# Nanobody variants against a Synechococcus acylphosphatase

A tryptophan in a loop near the C terminus is the most distinctive residue of this site on acylphosphatase from Synechococcus sp. The site also includes one face of a helix and an extended segment near the N terminus. All structures and effects on binding were computed, and none was measured.

Target sequence: MSRGKHKPTITTERWRFFVEGKVQGVGFRQGCCRRAMDLGLSGWVRNLPDGRVEVQAEGTPMALSELRLWCERGPADARVSQVRPSQLPITGADWFEIRS

Starting nanobody: EVQLVESGGGVVQPGGSLRLSCAASGFTDTSKTMYWYRQAAGIERELIASIRGDGRIYYVDSVKGRFTISRDNSENTMYLQMNSLRAEDTGLYYCARRELDPSLIGTGGATVSVYWGQGTLVTVSS

The two are predicted to dock like this:
């Protein structure tokens, strides 16, 4: 522990959310990316060929829980039927982006 | 020894401007994302802006169009120009940088070191 510094530590985890429903073509990726960055999360969001949206996010458990809650509602035009979470190994990412 | 030092805070009237600085030293990787957070009394610190080493920028909606983040990688310094300040912008402003031990990549979870400055106080009052 260094004198005269502020070096708190935080727990970080990485989670994947598969989002099912009417979730493509409704602004989901853009809204998800905005929410994730507001929460200080890193990772990415992409559309899958089977109609789902895949979100991978890395950060504190509290921020991850808030993103999951957002994903359960989605943007106004979305109709989310289910969010399926699973934990992944951390990657050390420090940015959130939309992947194609 | 790694350090972050904020400066530039003060008292201004609504509609006023301030420019904050964050001087970073002791970091070996100058390409990592740097962040501005703020903390109003009685609430948790909130992210307000971030800037990646290549210059990509993000702002939360509440400051977009009013605040401008920038960085000078040659001087390892980040700036926040705050215009059109409002009472709700009052708070303690921190710069931050995160560091993960590379040996922890691929694990199920890790403790990340978060480097914060001491904060610089911004007060917007009439």
């Amino acid at each position: 522990m260094s004198r005269g510094k502020h070096k708190p530590t935080i727990t970080t985890e990485r989670w994947r959310f598969f989002v099912e429903g009417k979730v493509q073509g409704v602004g989901f990726r853009q809204g998800c990316c905005r929410r994730a960055m507001d929460l200080g999360l890193s990772g990415w969001v992409r559309n899958l060929p089977d109609g789902r949206v895949e979100v991978q996010a890395e950060g504190t458990p509290m921020a991850l829980s808030e993103l999951r809650l957002w994903c359960e509602r989605g943007p106004a035009d979305a109709r989310v039927s289910q969010v399926r979470p699973s934990q992944l190994p951390i990657t050390g990412a420090d940015w959130f982006e939309i992947r194609s | 020894e790694v350090q972050l030092v904020e400066s530039g805070g003060g008292v201004v009237q609504p509609g006023g401007s301030l420019r904050l600085s964050c001087a970073a030293s002791g970091f070996t990787d100058t390409s990592k994302t740097m962040y501005w957070y703020r903390q109003a009394a009685g609430i948790e610190r909130e992210l307000i802006a971030s800037i990646r080493g290549d210059g990509r920028i993000y702002y939360v909606d509440s400051v977009k169009g009013r605040f401008t983040i920038s960085r000078d990688n040659s001087e390892n310094t980040m700036y926040l120009q705050m215009n059109s300040l409002r009472a709700e912008d009052t708070g303690l402003y921190y710069c931050a940088r995160r560091e993960l031990d590379p040996s922890l990549i691929g694990t199920g979870g890790a403790t990340v070191s978060v480097y914060w400055g001491q904060g610089t106080l911004v007060t917007v009052s009439s």

Numbering is sequential along each chain, and residues belong to the binder unless marked as the target's. In the starting model, T33, R52, R56 and Y58 surrounded target W95, and D61 formed a salt bridge with target R34. CDR3 made backbone hydrogen bonds with target P8, I10, T12 and I90. Each candidate was built on and compared with the current lead, initially the starting nanobody.

## The tryptophan loop and the CDR3 contacts

The K32→Y + R52→L mutations were predicted to compromise affinity for the target. K32 in CDR1 had only grazed target D94, whereas R52 in CDR2 had rested against target W95. Arginine can lay its flat, charged end on an indole ring, which leucine cannot mimic. However, the candidate could not be placed reliably, and the two effects were not separated.

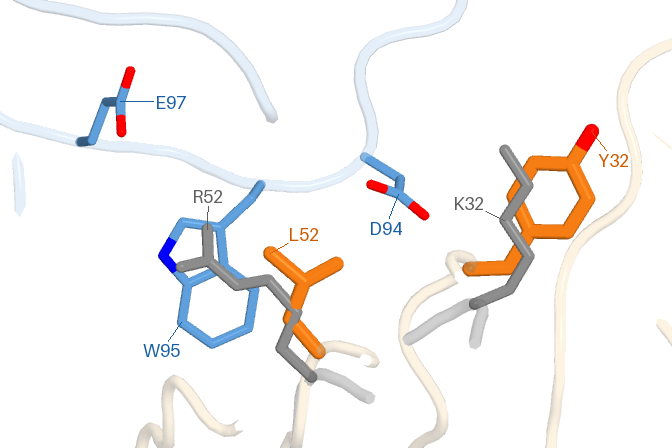
R52→L and K32→Y are shown with old side chains in gray, new ones in orange, and target D94, W95 and E97 in blue. In every panel, a dashed line is a polar contact in that particular model; the text follows the consensus of the predictions, so the two can differ.

For T33→F + L104→T, predicted binding was greatly weakened relative to the current lead. T33 had hydrogen-bonded to target D94 and lain against target W95, while L104 in CDR3 had scarcely reached target I90. No dependable pose emerged. Replacing a small, closely fitted polar residue with a phenyl ring was a plausible cause, although neither mutation was tested alone.

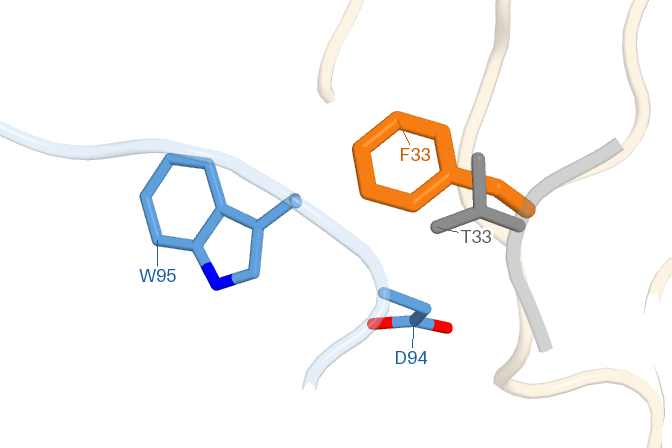
T33→F is shown with target D94 and W95.

Put simply, T107→F + S113→D made the binder stick more tightly in the prediction. D113 in CDR3 kept the serine's contact with target K7 and added a salt bridge, while F107 preserved the backbone hydrogen bond to target I90. S50 also came against target W95. Charge pairing may have helped, but the gain belonged to the two mutations jointly, and both were carried forward.

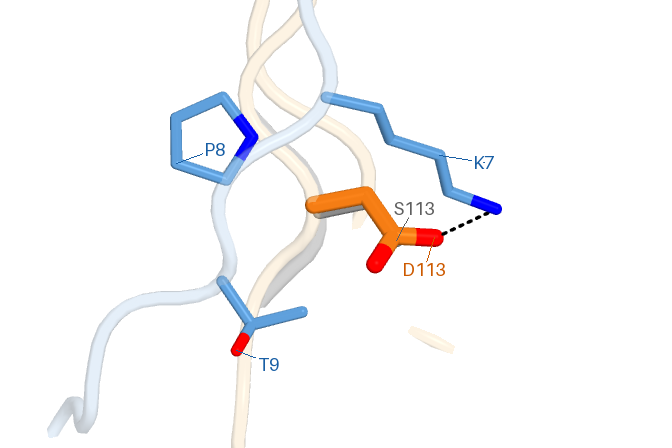
S113→D is shown with target K7, P8 and T9.

## CDR2 at the target helix

The Y58→V form was predicted to grip the target far less tightly. Y58 in CDR2 had spanned target M37 and W95 and hydrogen-bonded to target D38. Valine has neither that reach nor a hydroxyl, which may explain why the model found no convincing placement.

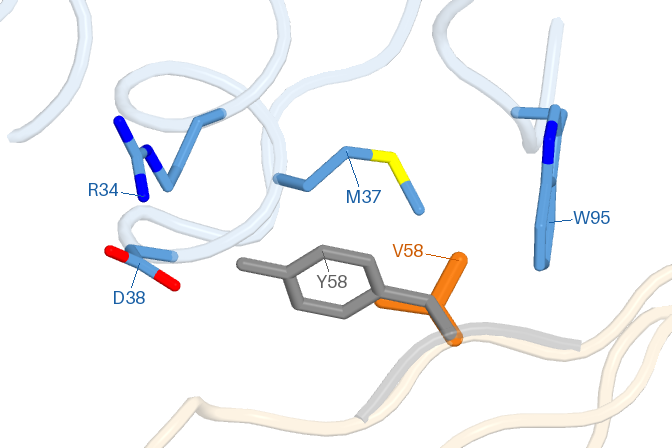
Y58→V is laid onto the earlier design's pose beside target R34, M37, D38 and W95.

Y58→K + L100→M was expected to render the binder far less potent at binding than the current lead. The mutations replaced both the tyrosine at the helix and a CDR3 leucine that had touched target I90, and the resulting pose was uncertain. Lysine offers length without a broad ring and probably fitted poorly, though M100 may have contributed.

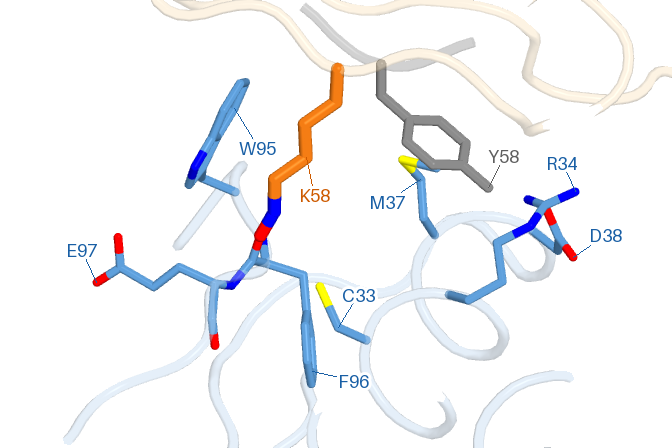
Y58→K is shown among target residues including R34, M37, D38 and W95.

Against the current lead, Y58→G lost heavily on predicted binding. Glycine left no side chain to meet target M37, D38 or W95, and the complex could not be modelled with confidence. This suggested that the space between helix and loop needed filling.

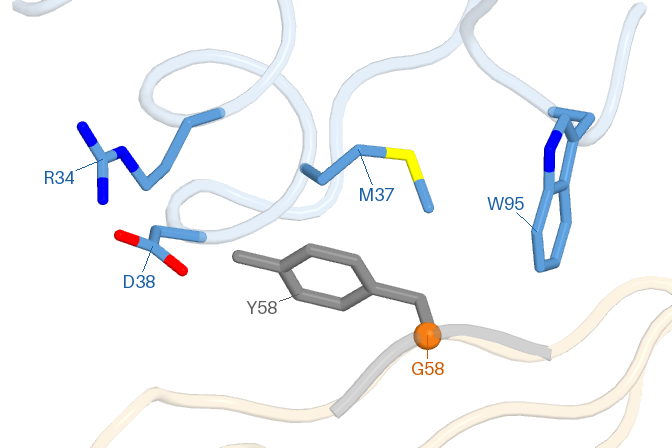
Y58→G is superimposed on the earlier design's pose with target R34, M37, D38 and W95.

## The target strands and the edge of CDR2

The G109→T mutation greatly boosted predicted affinity and was retained. G109 in CDR3 had brushed target T12 and I90; threonine extended these light contacts to target T11, E13 and Q87. Elsewhere, Y58 settled against target D38 and L100 eased away from target I90. Threonine favors extended backbones and may have steadied CDR3 beside the target strands, since such faint contacts hardly explained the gain.

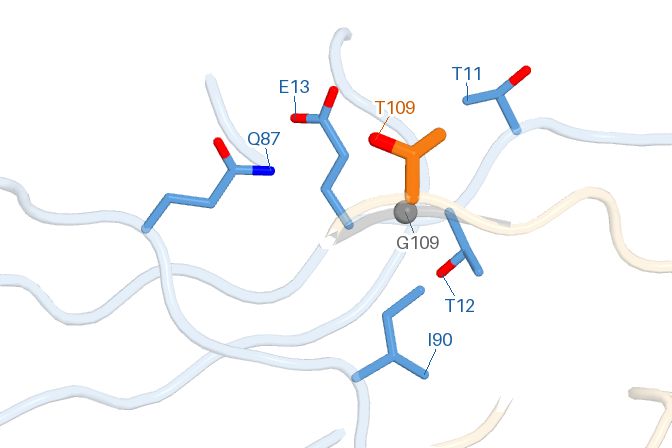
G109→T is shown with target T11, T12, E13, Q87 and I90.

For I57→G, computed binding improved, and this candidate became the current lead. Position 57 in CDR2 only skimmed target W95 before and after, but neighboring Y58 gained contact with target R34. The benefit was probably indirect, with glycine letting the tyrosine sit closer to the helix.

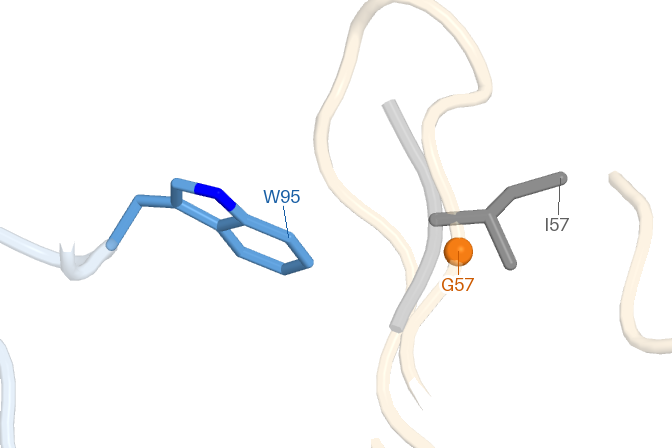
I57→G is shown with target W95.

## CDR3 along the N-terminal segment and the target I90 loop

In short, I105→L + V114→E was predicted to make the binder stick less tightly. L105 kept the contact with target T91 and added target I90. E114 retained its backbone bond to target P8 but lost the valine's packing against target I10, while Y58 and V60 lost contacts with target R34 and D38, respectively. A carboxylate probably suited the nonpolar target I10 poorly, although its effect was not isolated.

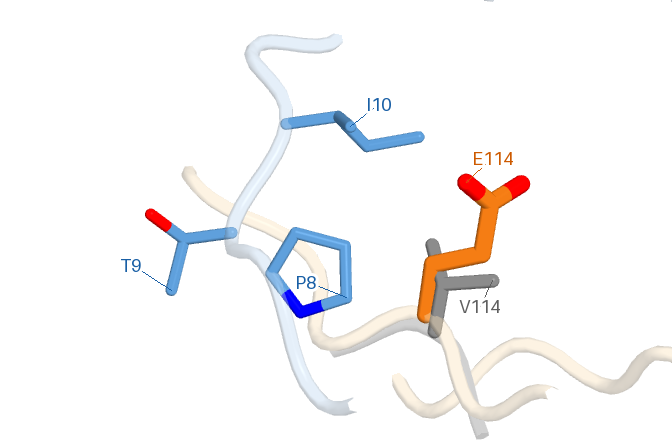
V114→E is shown with target P8, T9 and I10.

The F107→S form gripped the target about as tightly as the current lead in the model. The backbone hydrogen bond to target I90 survived, although V60 lost contact with target D38. This position appeared to act through its main chain, making the ring dispensable. The lead kept F107.

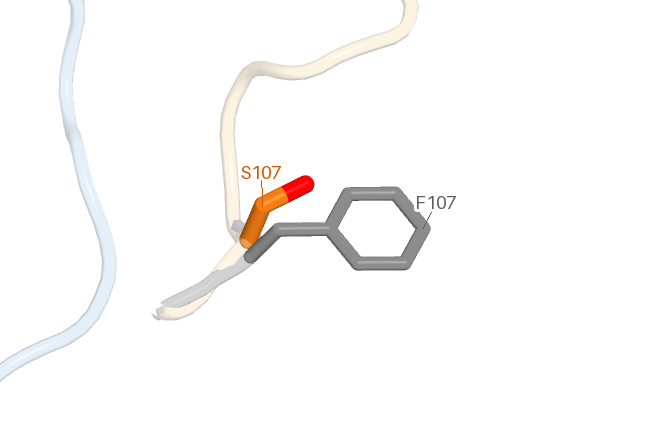
F107→S is shown with no target residue close enough to draw.

R56→T + F107→Y was expected to leave the binder about equally potent at binding, and was not adopted. The shorter T56 in CDR2 only just reached target W95, where arginine had packed, and Y107 maintained the backbone bond to target I90. Both positions seemed tolerant, though offsetting effects could not be excluded.

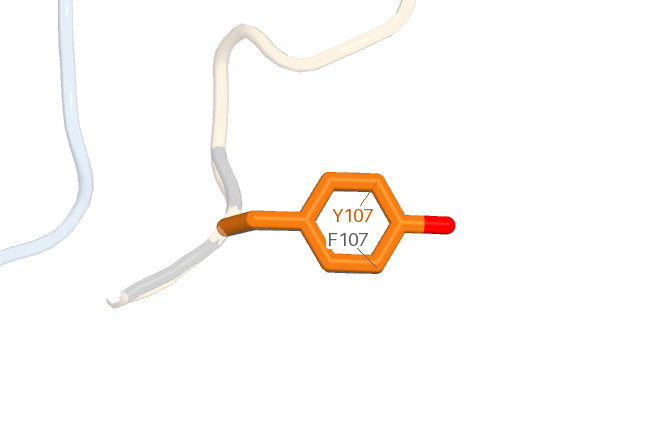
F107→Y is shown without target residues, as none lay near enough.

Against the current lead, V112→F likely lost on binding, according to the prediction. Like valine, F112 paired with the backbone of target I10 and lay against target I10 and T12, and T111 even gained contact with target I10. The contacts did not explain the decline; a compact, β-branched residue may better suit this strand-like stretch.

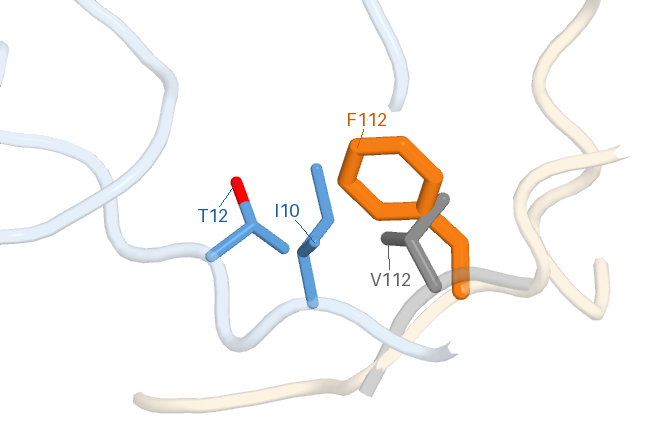
V112→F is shown with target I10 and T12.

The L100→Y + I105→L mutations compromised computed affinity. Y100 pressed against target G92, which leucine had only grazed, L105 again added target I90, and T109 gained packing against target E13. More contact thus did not mean a better design. Both candidates containing L105 fell behind, but each carried a second mutation, so the cause remained open.

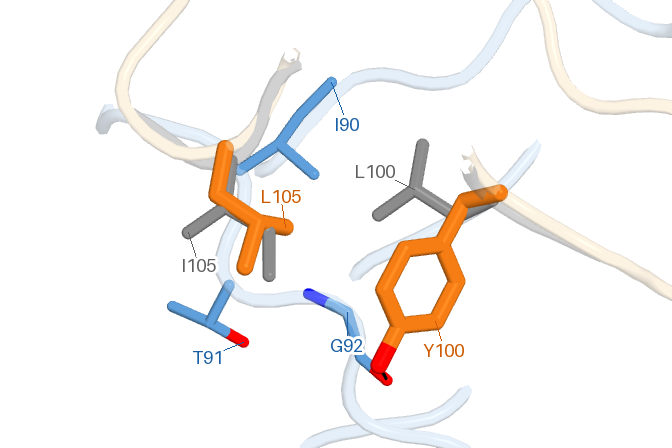
I105→L and L100→Y are shown with target I90, T91 and G92.

## CDR2 around the tryptophan

For R52→L alone, predicted binding was weakened relative to the current lead. Leucine still met target W95, but R56 no longer packed there. Nonpolar contact apparently did not substitute for arginine, which may have offered a cation–π interaction or helped to organize CDR2.

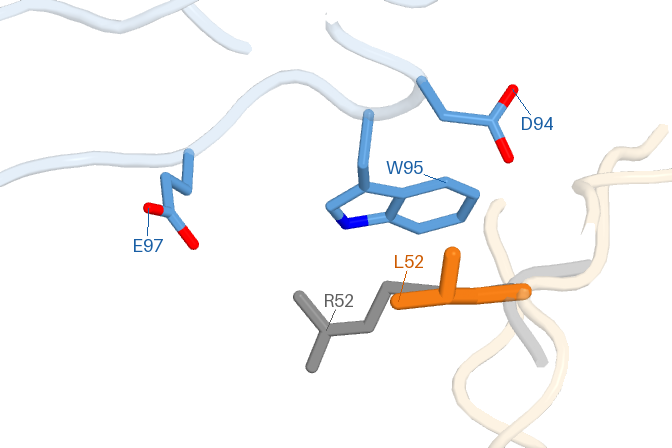
R52→L is shown with target D94, W95 and E97.

Put plainly, Y58→R made the modelled binder stick far less tightly. Arginine still reached target M37 and W95 and hydrogen-bonded to the backbone of target F96, but it lost the tyrosine's packing and hydrogen bonds with target R34 and D38. S50 and V60 also lost their contacts. As with valine, lysine and glycine, the replacement probably could not supply both ring packing and a well-placed hydroxyl.

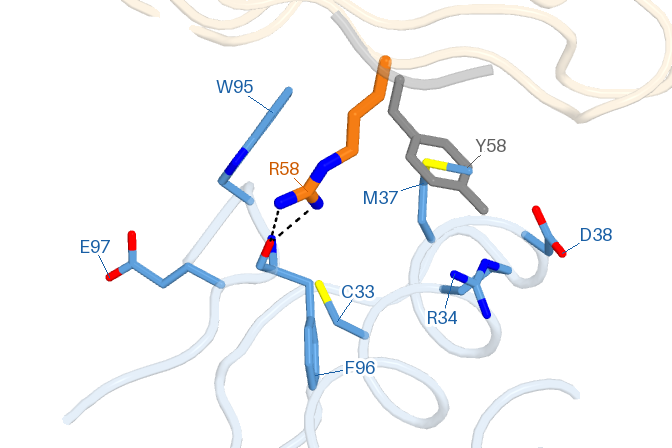
Y58→R is shown among target residues including R34, M37, D38, W95 and F96.

R52→Y was predicted to render the binder much less potent at binding. Tyrosine stayed against target W95 and added a hydrogen bond to the backbone of target F96, while V60 parted from target D38. These changes did not readily account for so large a loss. Both replacements at position 52 removed a flexible, positively charged side chain, which may have been the common cause.

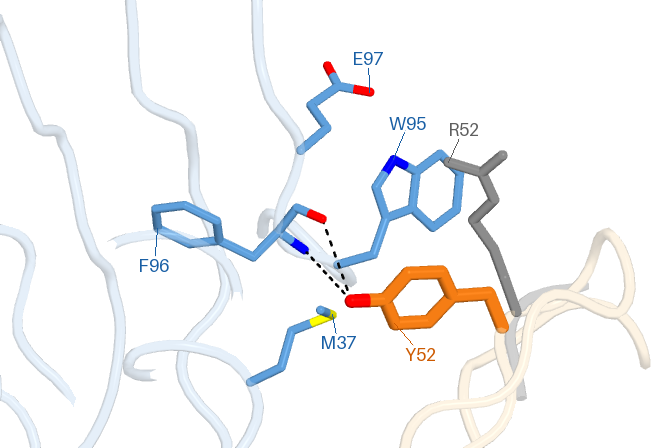
R52→Y is shown with target M37, W95, F96 and E97.

Against the current lead, R56→D roughly tied on predicted binding, and arginine was kept. Aspartate made only marginal contact with target W95 and reversed the charge. Unlike R52, R56 therefore seemed to contribute little through its charge or its packing on the indole.

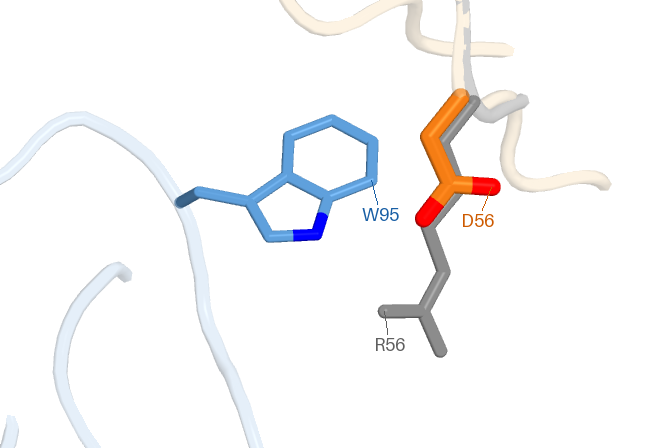
R56→D is shown with target W95.

The R56→G + F107→S form was computed to grip the target less tightly. G56 hardly touched target W95, S107 kept its backbone bond, and S50 and V60 lost contact with target W95 and D38, respectively. Because F107→S alone had been neutral, the loss pointed to glycine or to the combination. Threonine and aspartate had been tolerated at position 56, so added backbone flexibility was a likelier cause than the missing arginine.

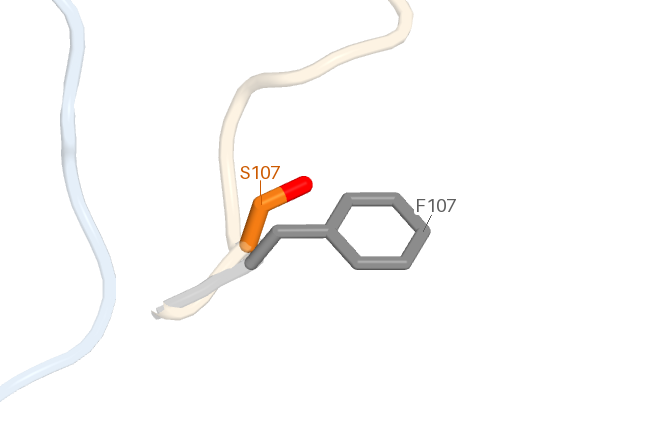
F107→S is shown with no target residue within drawing range.

## CDR3 beside target P8 and I10

The V114→Y mutation reduced predicted affinity. Tyrosine still lay against target I10, but the backbone hydrogen bond to target P8 disappeared, as did the packing of V112 on target I10. The larger ring probably disturbed the alignment of the two chains.

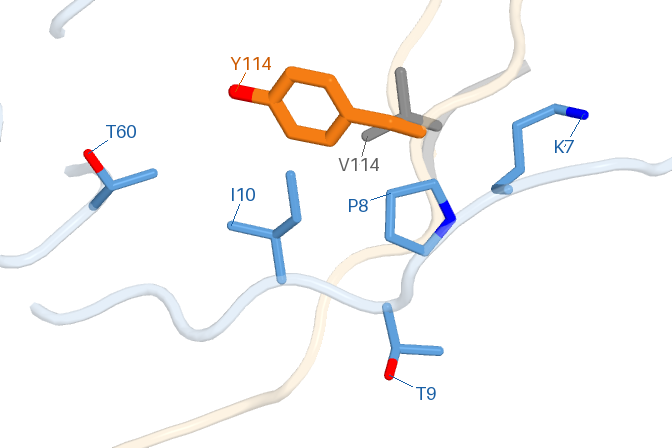
V114→Y is shown with target K7, P8, T9, I10 and T60.

## The whole interface

The best design carried I57→G + T107→F + G109→T + S113→D. Its interface was modelled with confidence, and its predicted binding was far better than that of the starting nanobody.

Final sequence: EVQLVESGGGVVQPGGSLRLSCAASGFTDTSKTMYWYRQAAGIERELIASIRGDGRGYYVDSVKGRFTISRDNSENTMYLQMNSLRAEDTGLYYCARRELDPSLIGFGTATVDVYWGQGTLVTVSS

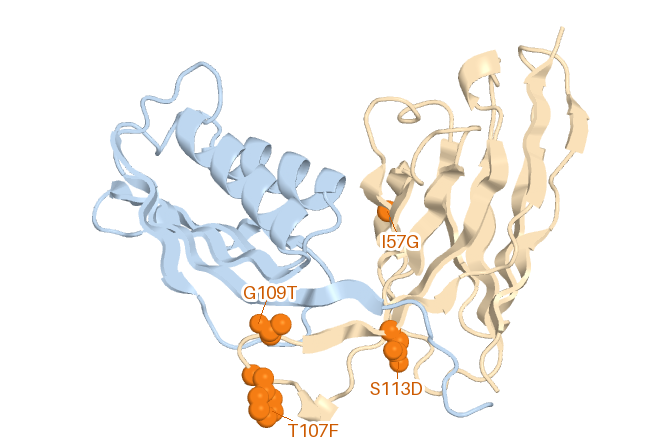
The final complex is shown with the target in pale blue, the binder in pale orange, and side chains differing from the start as orange spheres.

The predictions favored a binder that enclosed target W95 while holding the adjacent helix. That meant tyrosine at position 58 to link the two, arginine at 52 against the indole, and probably a small hydrogen-bonding residue such as threonine at 33 beside target D94. Glycine helped at 57 but appeared unfavorable at 56, which otherwise accepted short polar residues.

In CDR3, the predictions favored backbone pairing with target P8, I10, T12 and I90, supported by compact, β-branched side chains: threonine at 109 and valine at 112 and 114. Position 107 was permissive. Aspartate at 113 was a reasonable match for target K7, although its benefit was never isolated and its salt bridge was not among the final contacts. The changes to avoid were replacement of Y58 or R52, aromatic bulk at 112 or 114, and probably a large ring at 33 or an acid at 114.